# Tuning a minibinder against a Bacillota nucleotidyltransferase domain

The target was a nucleotidyltransferase domain-containing protein from Bacillota, and the sequence used may represent just one domain of it. The site of interest was a helical surface bearing aromatic, aliphatic and polar side chains, next to an acidic stretch of loop and strand.

Target sequence: MVSEKQLSLIIKKLKERLDPCLVYLFGSAVKGGMTEESDVDIAFLGDESPDEYEVFVIAQEIACMLDRDVDLINLAEASTVLQAQIVSTGKVIYCKHPEKRPIYEMKVLKEYARLNEQRRPIVERIRERGSVYGE

Starting minibinder, 66 residues: MREIKEEILRLVRNDPRARALFIELFRRVEGREPSEEEIANLGDMLDVLVEKMSERRLRKLVRIFQ

The two are predicted to dock like this:
Amino acid sequence: MVSEKQLSLIIKKLKERLDPCLVYLFGSAVKGGMTEESDVDIAFLGDESPDEYEVFVIAQEIACMLDRDVDLINLAEASTVLQAQIVSTGKVIYCKHPEKRPIYEMKVLKEYARLNEQRRPIVERIRERGSVYGE
Amino acid sequence: MREIKEEILRLVRNDPRARALFIELFRRVEGREPSEEEIANLGDMLDVLVEKMSERRLRKLVRIFQ
């Protein structure tokens, strides 16, 4: 699990380097089953678009602070599918503008639904069988 | 680990962008400027960094340079 102390360190570093408006923890850190060798999966949204090298360096700074491998995802550059996954299953650990968060999340989920409508004939037949998606 | 370290050194020595990233990574991870000896011998800089970076993180670094 990611401790409260570790969360504070993550948020502090991200605020210093990226000034994000929204940060999620996702993946195994949220679902449980995390081991000492599991990655800590972090996603952020900000007003500036940092280059990929800067994002990598920040991830390594955090990894050293936590003594764990870290993935750091820029939501502005992530696919719609990945954004929808993170919005749906992630845990918000920092939000600068609580009033703007539902607007962002709705936008992501609407775009994801739009993509599924483009595939509706196939997806609808699978969903009508029900149990296939129920796992 | 020896293979991944050698690959990083080849990239850093041959690409100014990779070199700039490598130095910035050192600054941020170590919290200090590299010494003149470390700048002159990038293998020494890498040896310092591997004390804090796993092989998995180092493979990610190679991918960033590609």

All structures and effects on binding described here came from computed models of the complex, and none was measured. Each mutant carried one mutation and was compared with the baseline, meaning the best design up to that point.

## The binder's loop and helix 2

The first mutation, Met53→Ile, fell in the binder's loop between helices 4 and 5. The starting design could not be placed reliably on the target, so Met53 had no assignable partners. The change was predicted to diminish binding and was dropped. The mutant's placement was also uncertain, leaving no contacts to explain the difference.

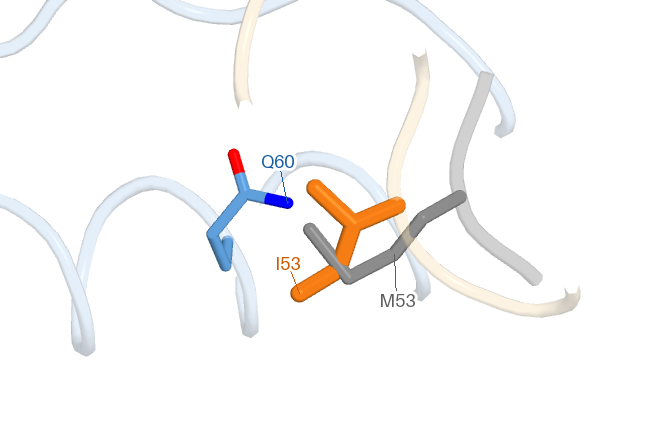
Binder Met53→Ile near target Gln60, with the old side chain in gray, the new one in orange and the target in blue. Throughout, dashed lines are the polar contacts of just the one model drawn; the text goes by what most predictions agree on, which may be fewer bonds.

Leu21→Met changed helix 2 of the same starting design, where the leucine's partners were likewise unknown. This mutation was predicted to boost binding, and it entered the baseline. The binder now took up a well-defined position, with Met21 lying against target Tyr53 and hydrogen-bonding to it through the binder's backbone. The longer, unbranched methionine may have fitted around the aromatic ring more easily than leucine could.

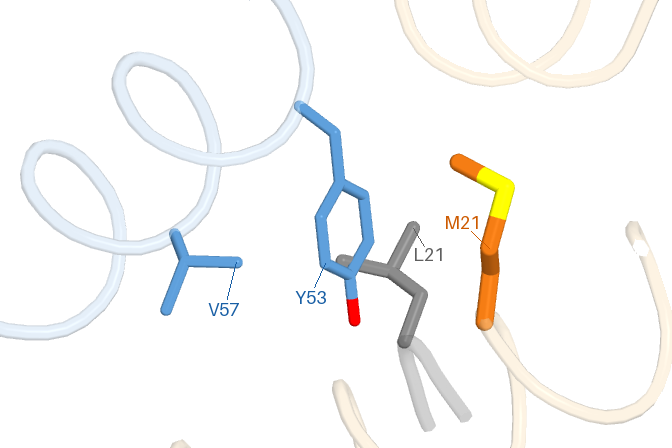
Binder Leu21→Met with target Tyr53 and Val57.

## Helices 2 and 5 against the target

Ile64→Asp put a carboxylate in binder helix 5, where the isoleucine had rested against target Glu52, Tyr53 and Phe56. Predicted binding diminished sharply, so Ile64 stayed. The mutant had no dependable docking position, probably because a charged group was a poor partner for the aromatic rings. Repulsion from Glu52 may have added to the cost.

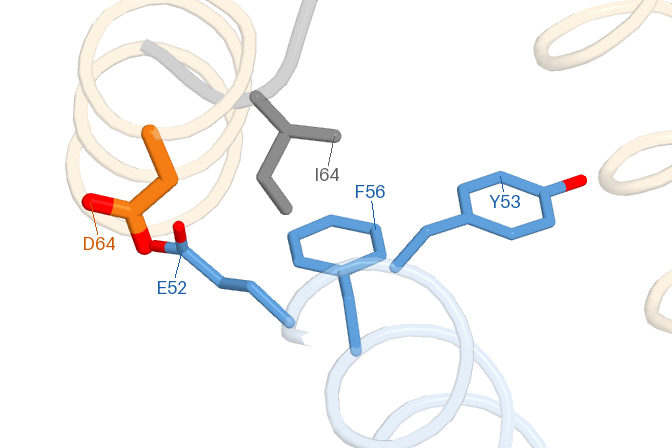
Binder Ile64→Asp, overlaid on the earlier design's pose, with target Glu52, Tyr53 and Phe56.

In binder helix 2, Arg28→Gln neutralized a residue with mixed surroundings. The arginine had formed salt bridges with target Glu54 and Glu61 and leaned on Val57, but it also sat near the target's positively charged Arg17. The mutation was predicted to diminish binding greatly and was discarded. The model no longer settled on a clear arrangement, suggesting that attraction to the glutamates had outweighed any repulsion from Arg17.

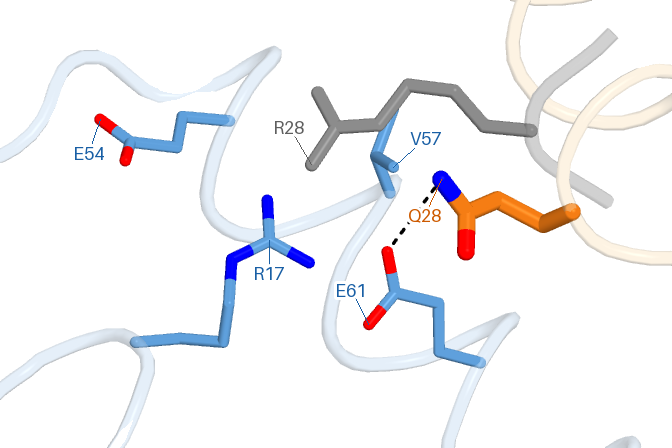
Binder Arg28→Gln among target Arg17, Glu54, Val57 and Glu61.

Arg57→Gln made the same substitution in binder helix 5. This arginine had a salt bridge to target Asp71, hydrogen bonds to Gln60 and the Val70 backbone, and packing contacts with Phe56, Asp69 and Asp71. The prediction was a large boost in binding, and Gln57 joined Met21 in the baseline.

The glutamine kept the hydrogen bonds to target Gln60 and Val70, formed others with Asp69 and Asp71, and tucked against Gln60 and Asp69. Elsewhere, binder Leu25 traded its packing against target Tyr53 for Gln60, and binder Arg28 came to rest against Glu61. A shorter amide, able both to donate and to accept hydrogen bonds, apparently suited this polar spot well enough to make the salt bridge dispensable, and it may have let helix 2 seat better.

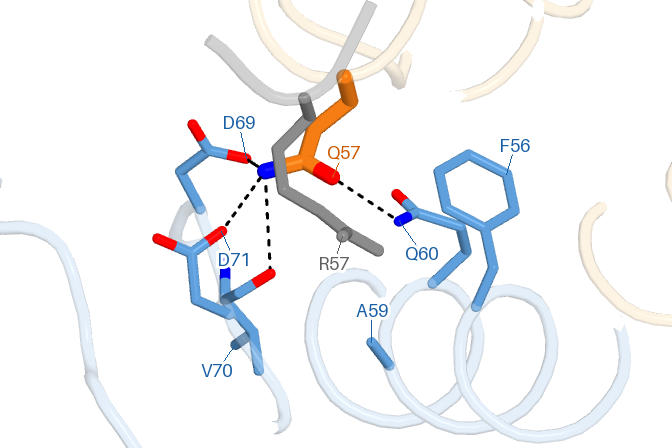
Binder Arg57→Gln with target Phe56, Ala59, Gln60, Asp69, Val70 and Asp71.

Leu25→Val shortened a side chain in binder helix 2 that touched target Phe56, Val57 and Gln60, while its backbone hydrogen-bonded to Tyr53. Binding was predicted to diminish steeply, and the leucine was retained. No reliable complex emerged for the mutant. Valine probably lacked the reach to cover this patch, and its branching close to the backbone is also less favorable in a helix.

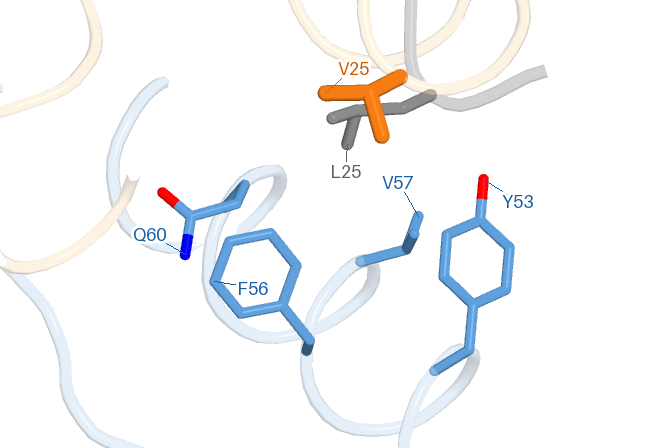
Binder Leu25→Val with target Tyr53, Phe56, Val57 and Gln60.

Ile64→Arg brought a positive charge to the binder position facing target Glu52, Tyr53 and Phe56. It was predicted to diminish binding severely, leaving the baseline unchanged. Although arginine could in principle have paired with Glu52, the binder lost its defined placement. Since both charges fared badly, the likeliest requirement here was nonpolar packing against the rings.

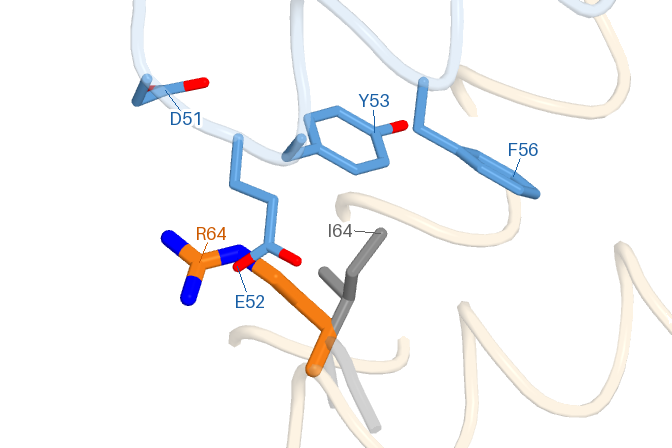
Binder Ile64→Arg, overlaid on the earlier design's pose, with target Asp51, Glu52, Tyr53 and Phe56.

Arg28→Gln then came up again, this time with Gln57 in the binder. In this baseline Arg28 lay against target Val57 and Glu61, formed a salt bridge with Glu61 and remained close to Arg17. Once more, predicted binding was greatly diminished and the arginine was kept. Here the mutant stayed docked, and Gln28 still touched Val57 and Glu61. With the packing preserved, the missing salt bridge was the most plausible cause of the loss.

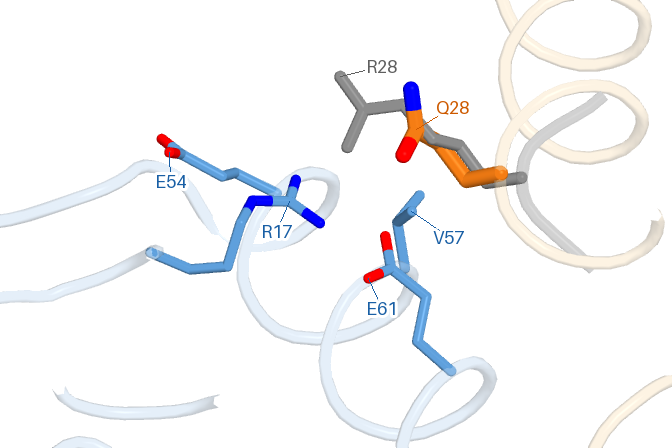
Binder Arg28→Gln in the Gln57 background, with target Arg17, Glu54, Val57 and Glu61.

## The loop and the surrounding helices

Met53→Ile was also repeated, now in a binder carrying Met21 and Gln57, where the loop methionine contacted target Phe56 and Gln60. In this setting it was predicted to boost binding, and it was carried forward. Ile53 touched only Gln60, while binder Gln57 gained a contact with Phe56. The more compact side chain may have made room for the glutamine. Such a benefit would depend on the surrounding interface, which could explain why the same mutation had set back the starting design.

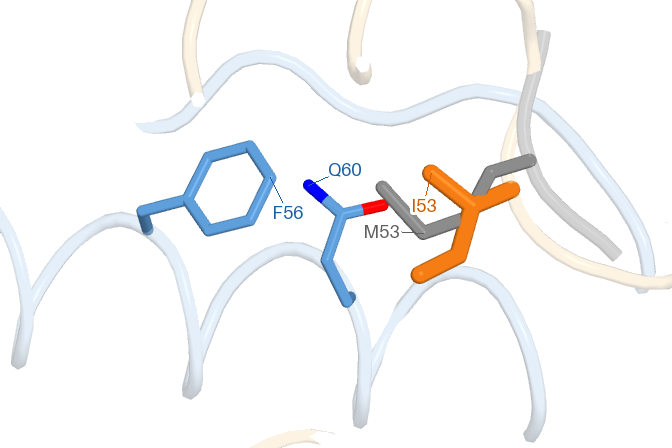
Binder Met53→Ile with target Phe56 and Gln60.

Ile4→Val trimmed a residue in binder helix 1 that had no consistent contact with the target. Predicted binding was essentially unchanged, and the mutation was not adopted. Valine did not engage the target either, and the binder seemed to tolerate the small loss of bulk.

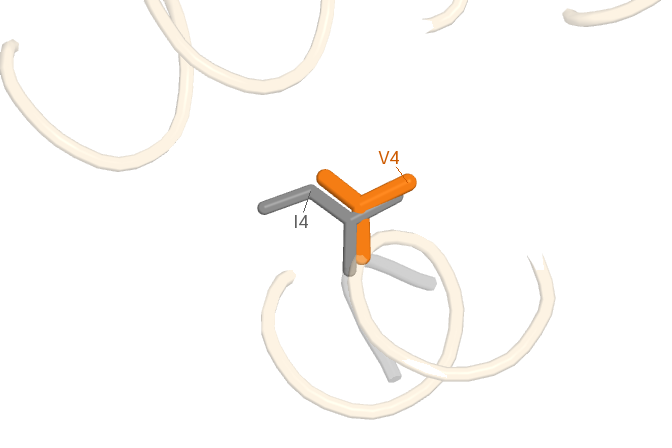
Binder Ile4→Val, with no target residue near enough to show.

In binder helix 4, Val50→Ser exchanged a nonpolar side chain with no regular target partner for a small polar one. The models indicated about the same binding, so Val50 remained. Serine picked up no lasting contact, which probably explained why the change in polarity mattered so little.

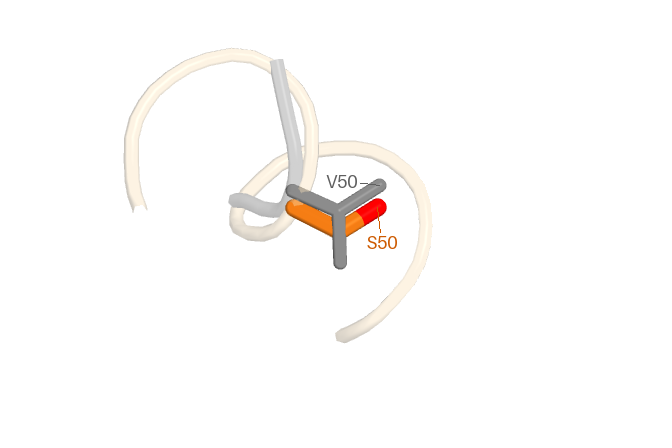
Binder Val50→Ser, with no target residue within drawing range.

Arg17→Glu reversed a charge in the binder's helix 2, at a position with no stable target contact. The effect on predicted binding was negligible, and the baseline stood. The glutamate found no partner either. Set beside the results at binder Arg28, this suggested that a specifically paired charge mattered more than the helix's overall charge.

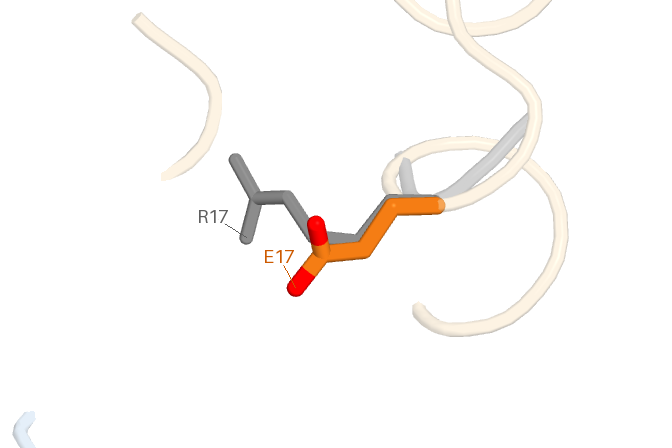
Binder Arg17→Glu, with no target residue close enough to appear.

Back in the binder's loop, Ile53→His replaced the side chain resting on target Gln60 with an imidazole ring. This was predicted to diminish binding substantially, and isoleucine was kept. The mutant could not be positioned with any certainty. Methionine and isoleucine had both supported a defined complex, so the rigid, more polar ring may have fitted poorly or altered the turn into helix 5.

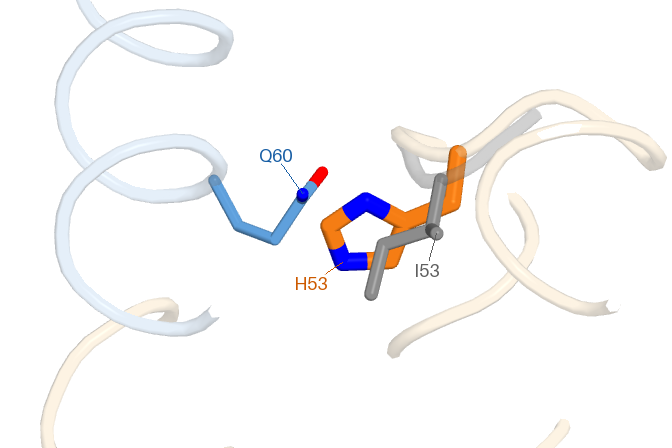
Binder Ile53→His beside target Gln60.

Ala40→Glu added a negative charge to binder helix 3, where alanine had made no persistent contact with the target. Computed binding stayed about level, and the mutation was left out. The glutamate also remained clear of the interface, presumably too far from the acidic site to be repelled.

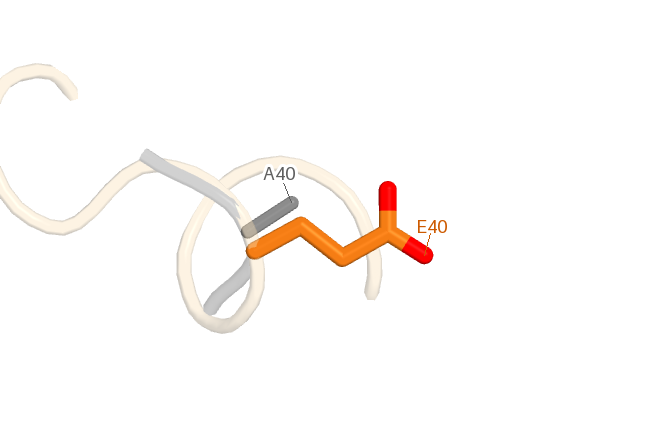
Binder Ala40→Glu, with no target residue near enough to draw.

## Helix 5 and the target's aspartate patch

Gln57→Asn shortened the binder's amide side chain by one methylene. In this baseline the glutamine packed against target Phe56, Gln60 and Asp69 and hydrogen-bonded to Gln60, Asp71 and the backbone of Val70. The mutation was predicted to diminish binding, so Gln57 stayed.

Asparagine still touched Phe56 and Gln60, held the bond to Val70 and made one to Asp69, but it lost the hydrogen bonds to Gln60 and Asp71. Binder Ser54 gained packing against target Asp69, and binder Arg56 gained packing against Asp39 and a salt bridge to Asp41, yet these did not compensate. Of the residues tried at position 57, glutamine seemed to have the best length for linking the target's helix and strand.

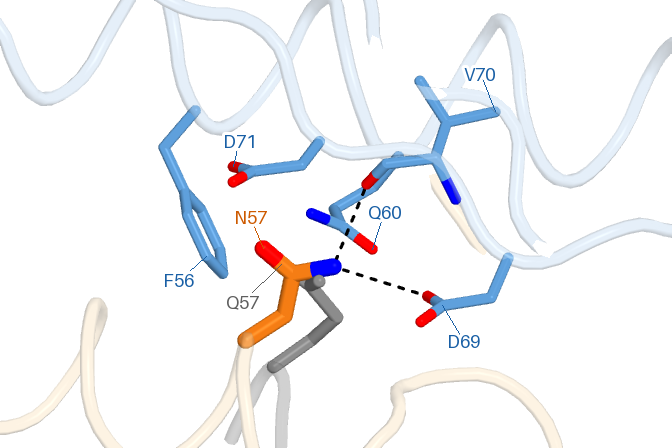
Binder Gln57→Asn with target Phe56, Gln60, Asp69, Val70 and Asp71.

Ser54→Lys placed a long, positive side chain in the binder's loop, where serine had hydrogen-bonded to target Asp69. Predicted binding diminished heavily, and the serine was retained. Despite the acidic surroundings, the mutant had no trustworthy placement. The position probably called for a small residue bonding at close range, a geometry that lysine's complementary charge could not replace.

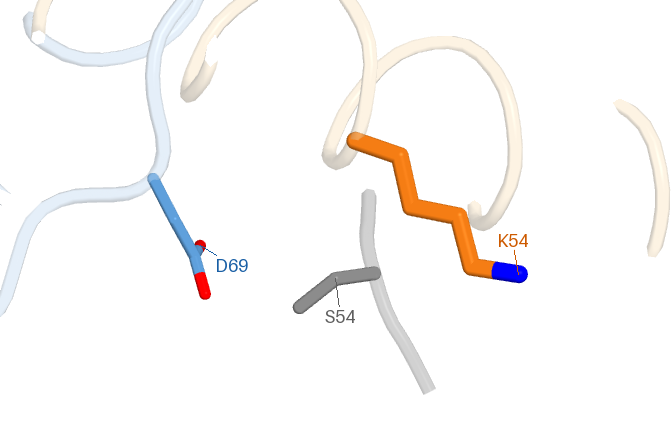
Binder Ser54→Lys, overlaid on the earlier design's pose, with target Asp69.

Val62→Ala reduced a side chain in binder helix 5 that had no sustained contact with the target. Binding was predicted to be much the same, and Val62 was kept. Alanine made no contact of its own, although binder Ile53 lost its packing against target Gln60. That this cost so little hinted that Ile53 mattered more for shaping its surroundings than for that particular contact.

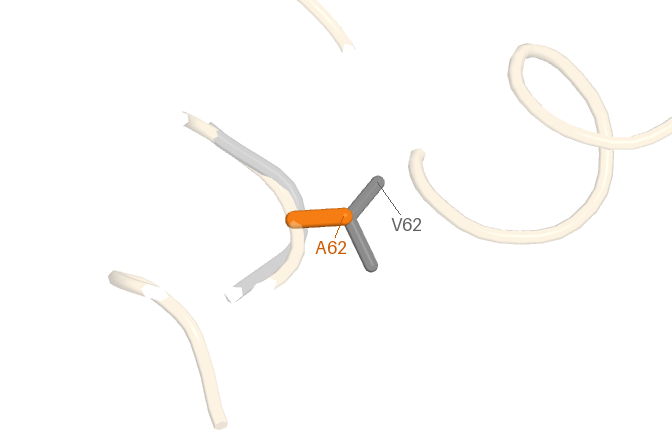
Binder Val62→Ala, with no target residue close enough to show.

## The interface as a whole

The best design combined Leu21→Met, Met53→Ile and Arg57→Gln. Together they were predicted to boost binding greatly over the start, and the resulting interface was modelled with confidence.

Final sequence: MREIKEEILRLVRNDPRARAMFIELFRRVEGREPSEEEIANLGDMLDVLVEKISERQLRKLVRIFQ

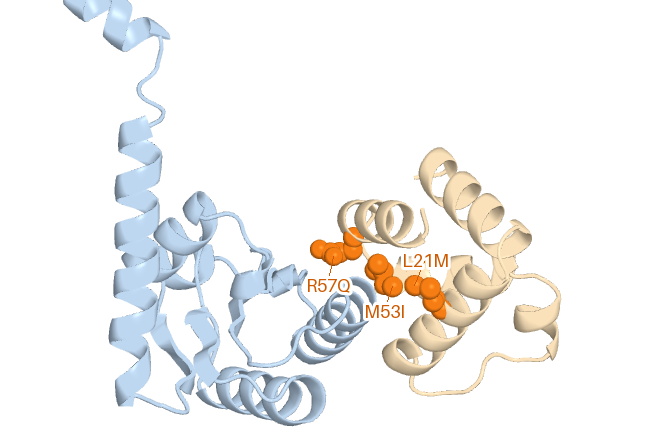
The whole final complex, with the target in pale blue, the binder in pale orange and the side chains that differ from the start as orange spheres.

The predictions favored nonpolar side chains covering target Tyr53, Phe56 and Val57. On the binder, that meant a flexible methionine at 21, a leucine with enough reach at 25 and an isoleucine at 64. Beside this patch they favored a positive residue at binder position 28, where arginine paired with target Glu61.

Toward the target's aspartates, the models preferred well-placed hydrogen bonds to extra positive charge. Glutamine at binder position 57 linked target Gln60, Asp71 and the Val70 backbone, a small serine at 54 met Asp69, and isoleucine suited position 53 once Met21 and Gln57 were present. Other binder residues also made contacts but were never varied: Arg56 formed salt bridges with target Asp39, Asp69 and Asp71, Lys60 paired with Asp71, Lys60 and Leu61 lay against Phe56, and Lys52 touched Cys64.

In the binder, the predictions argued against either charge at 64, shorter side chains at 25 or 57, loss of the charge at 28, histidine at 53, and long basic residues at 54 or 57. The mutations tried at 4, 17, 40, 50 and 62, all outside the contact surface, made little difference to predicted binding.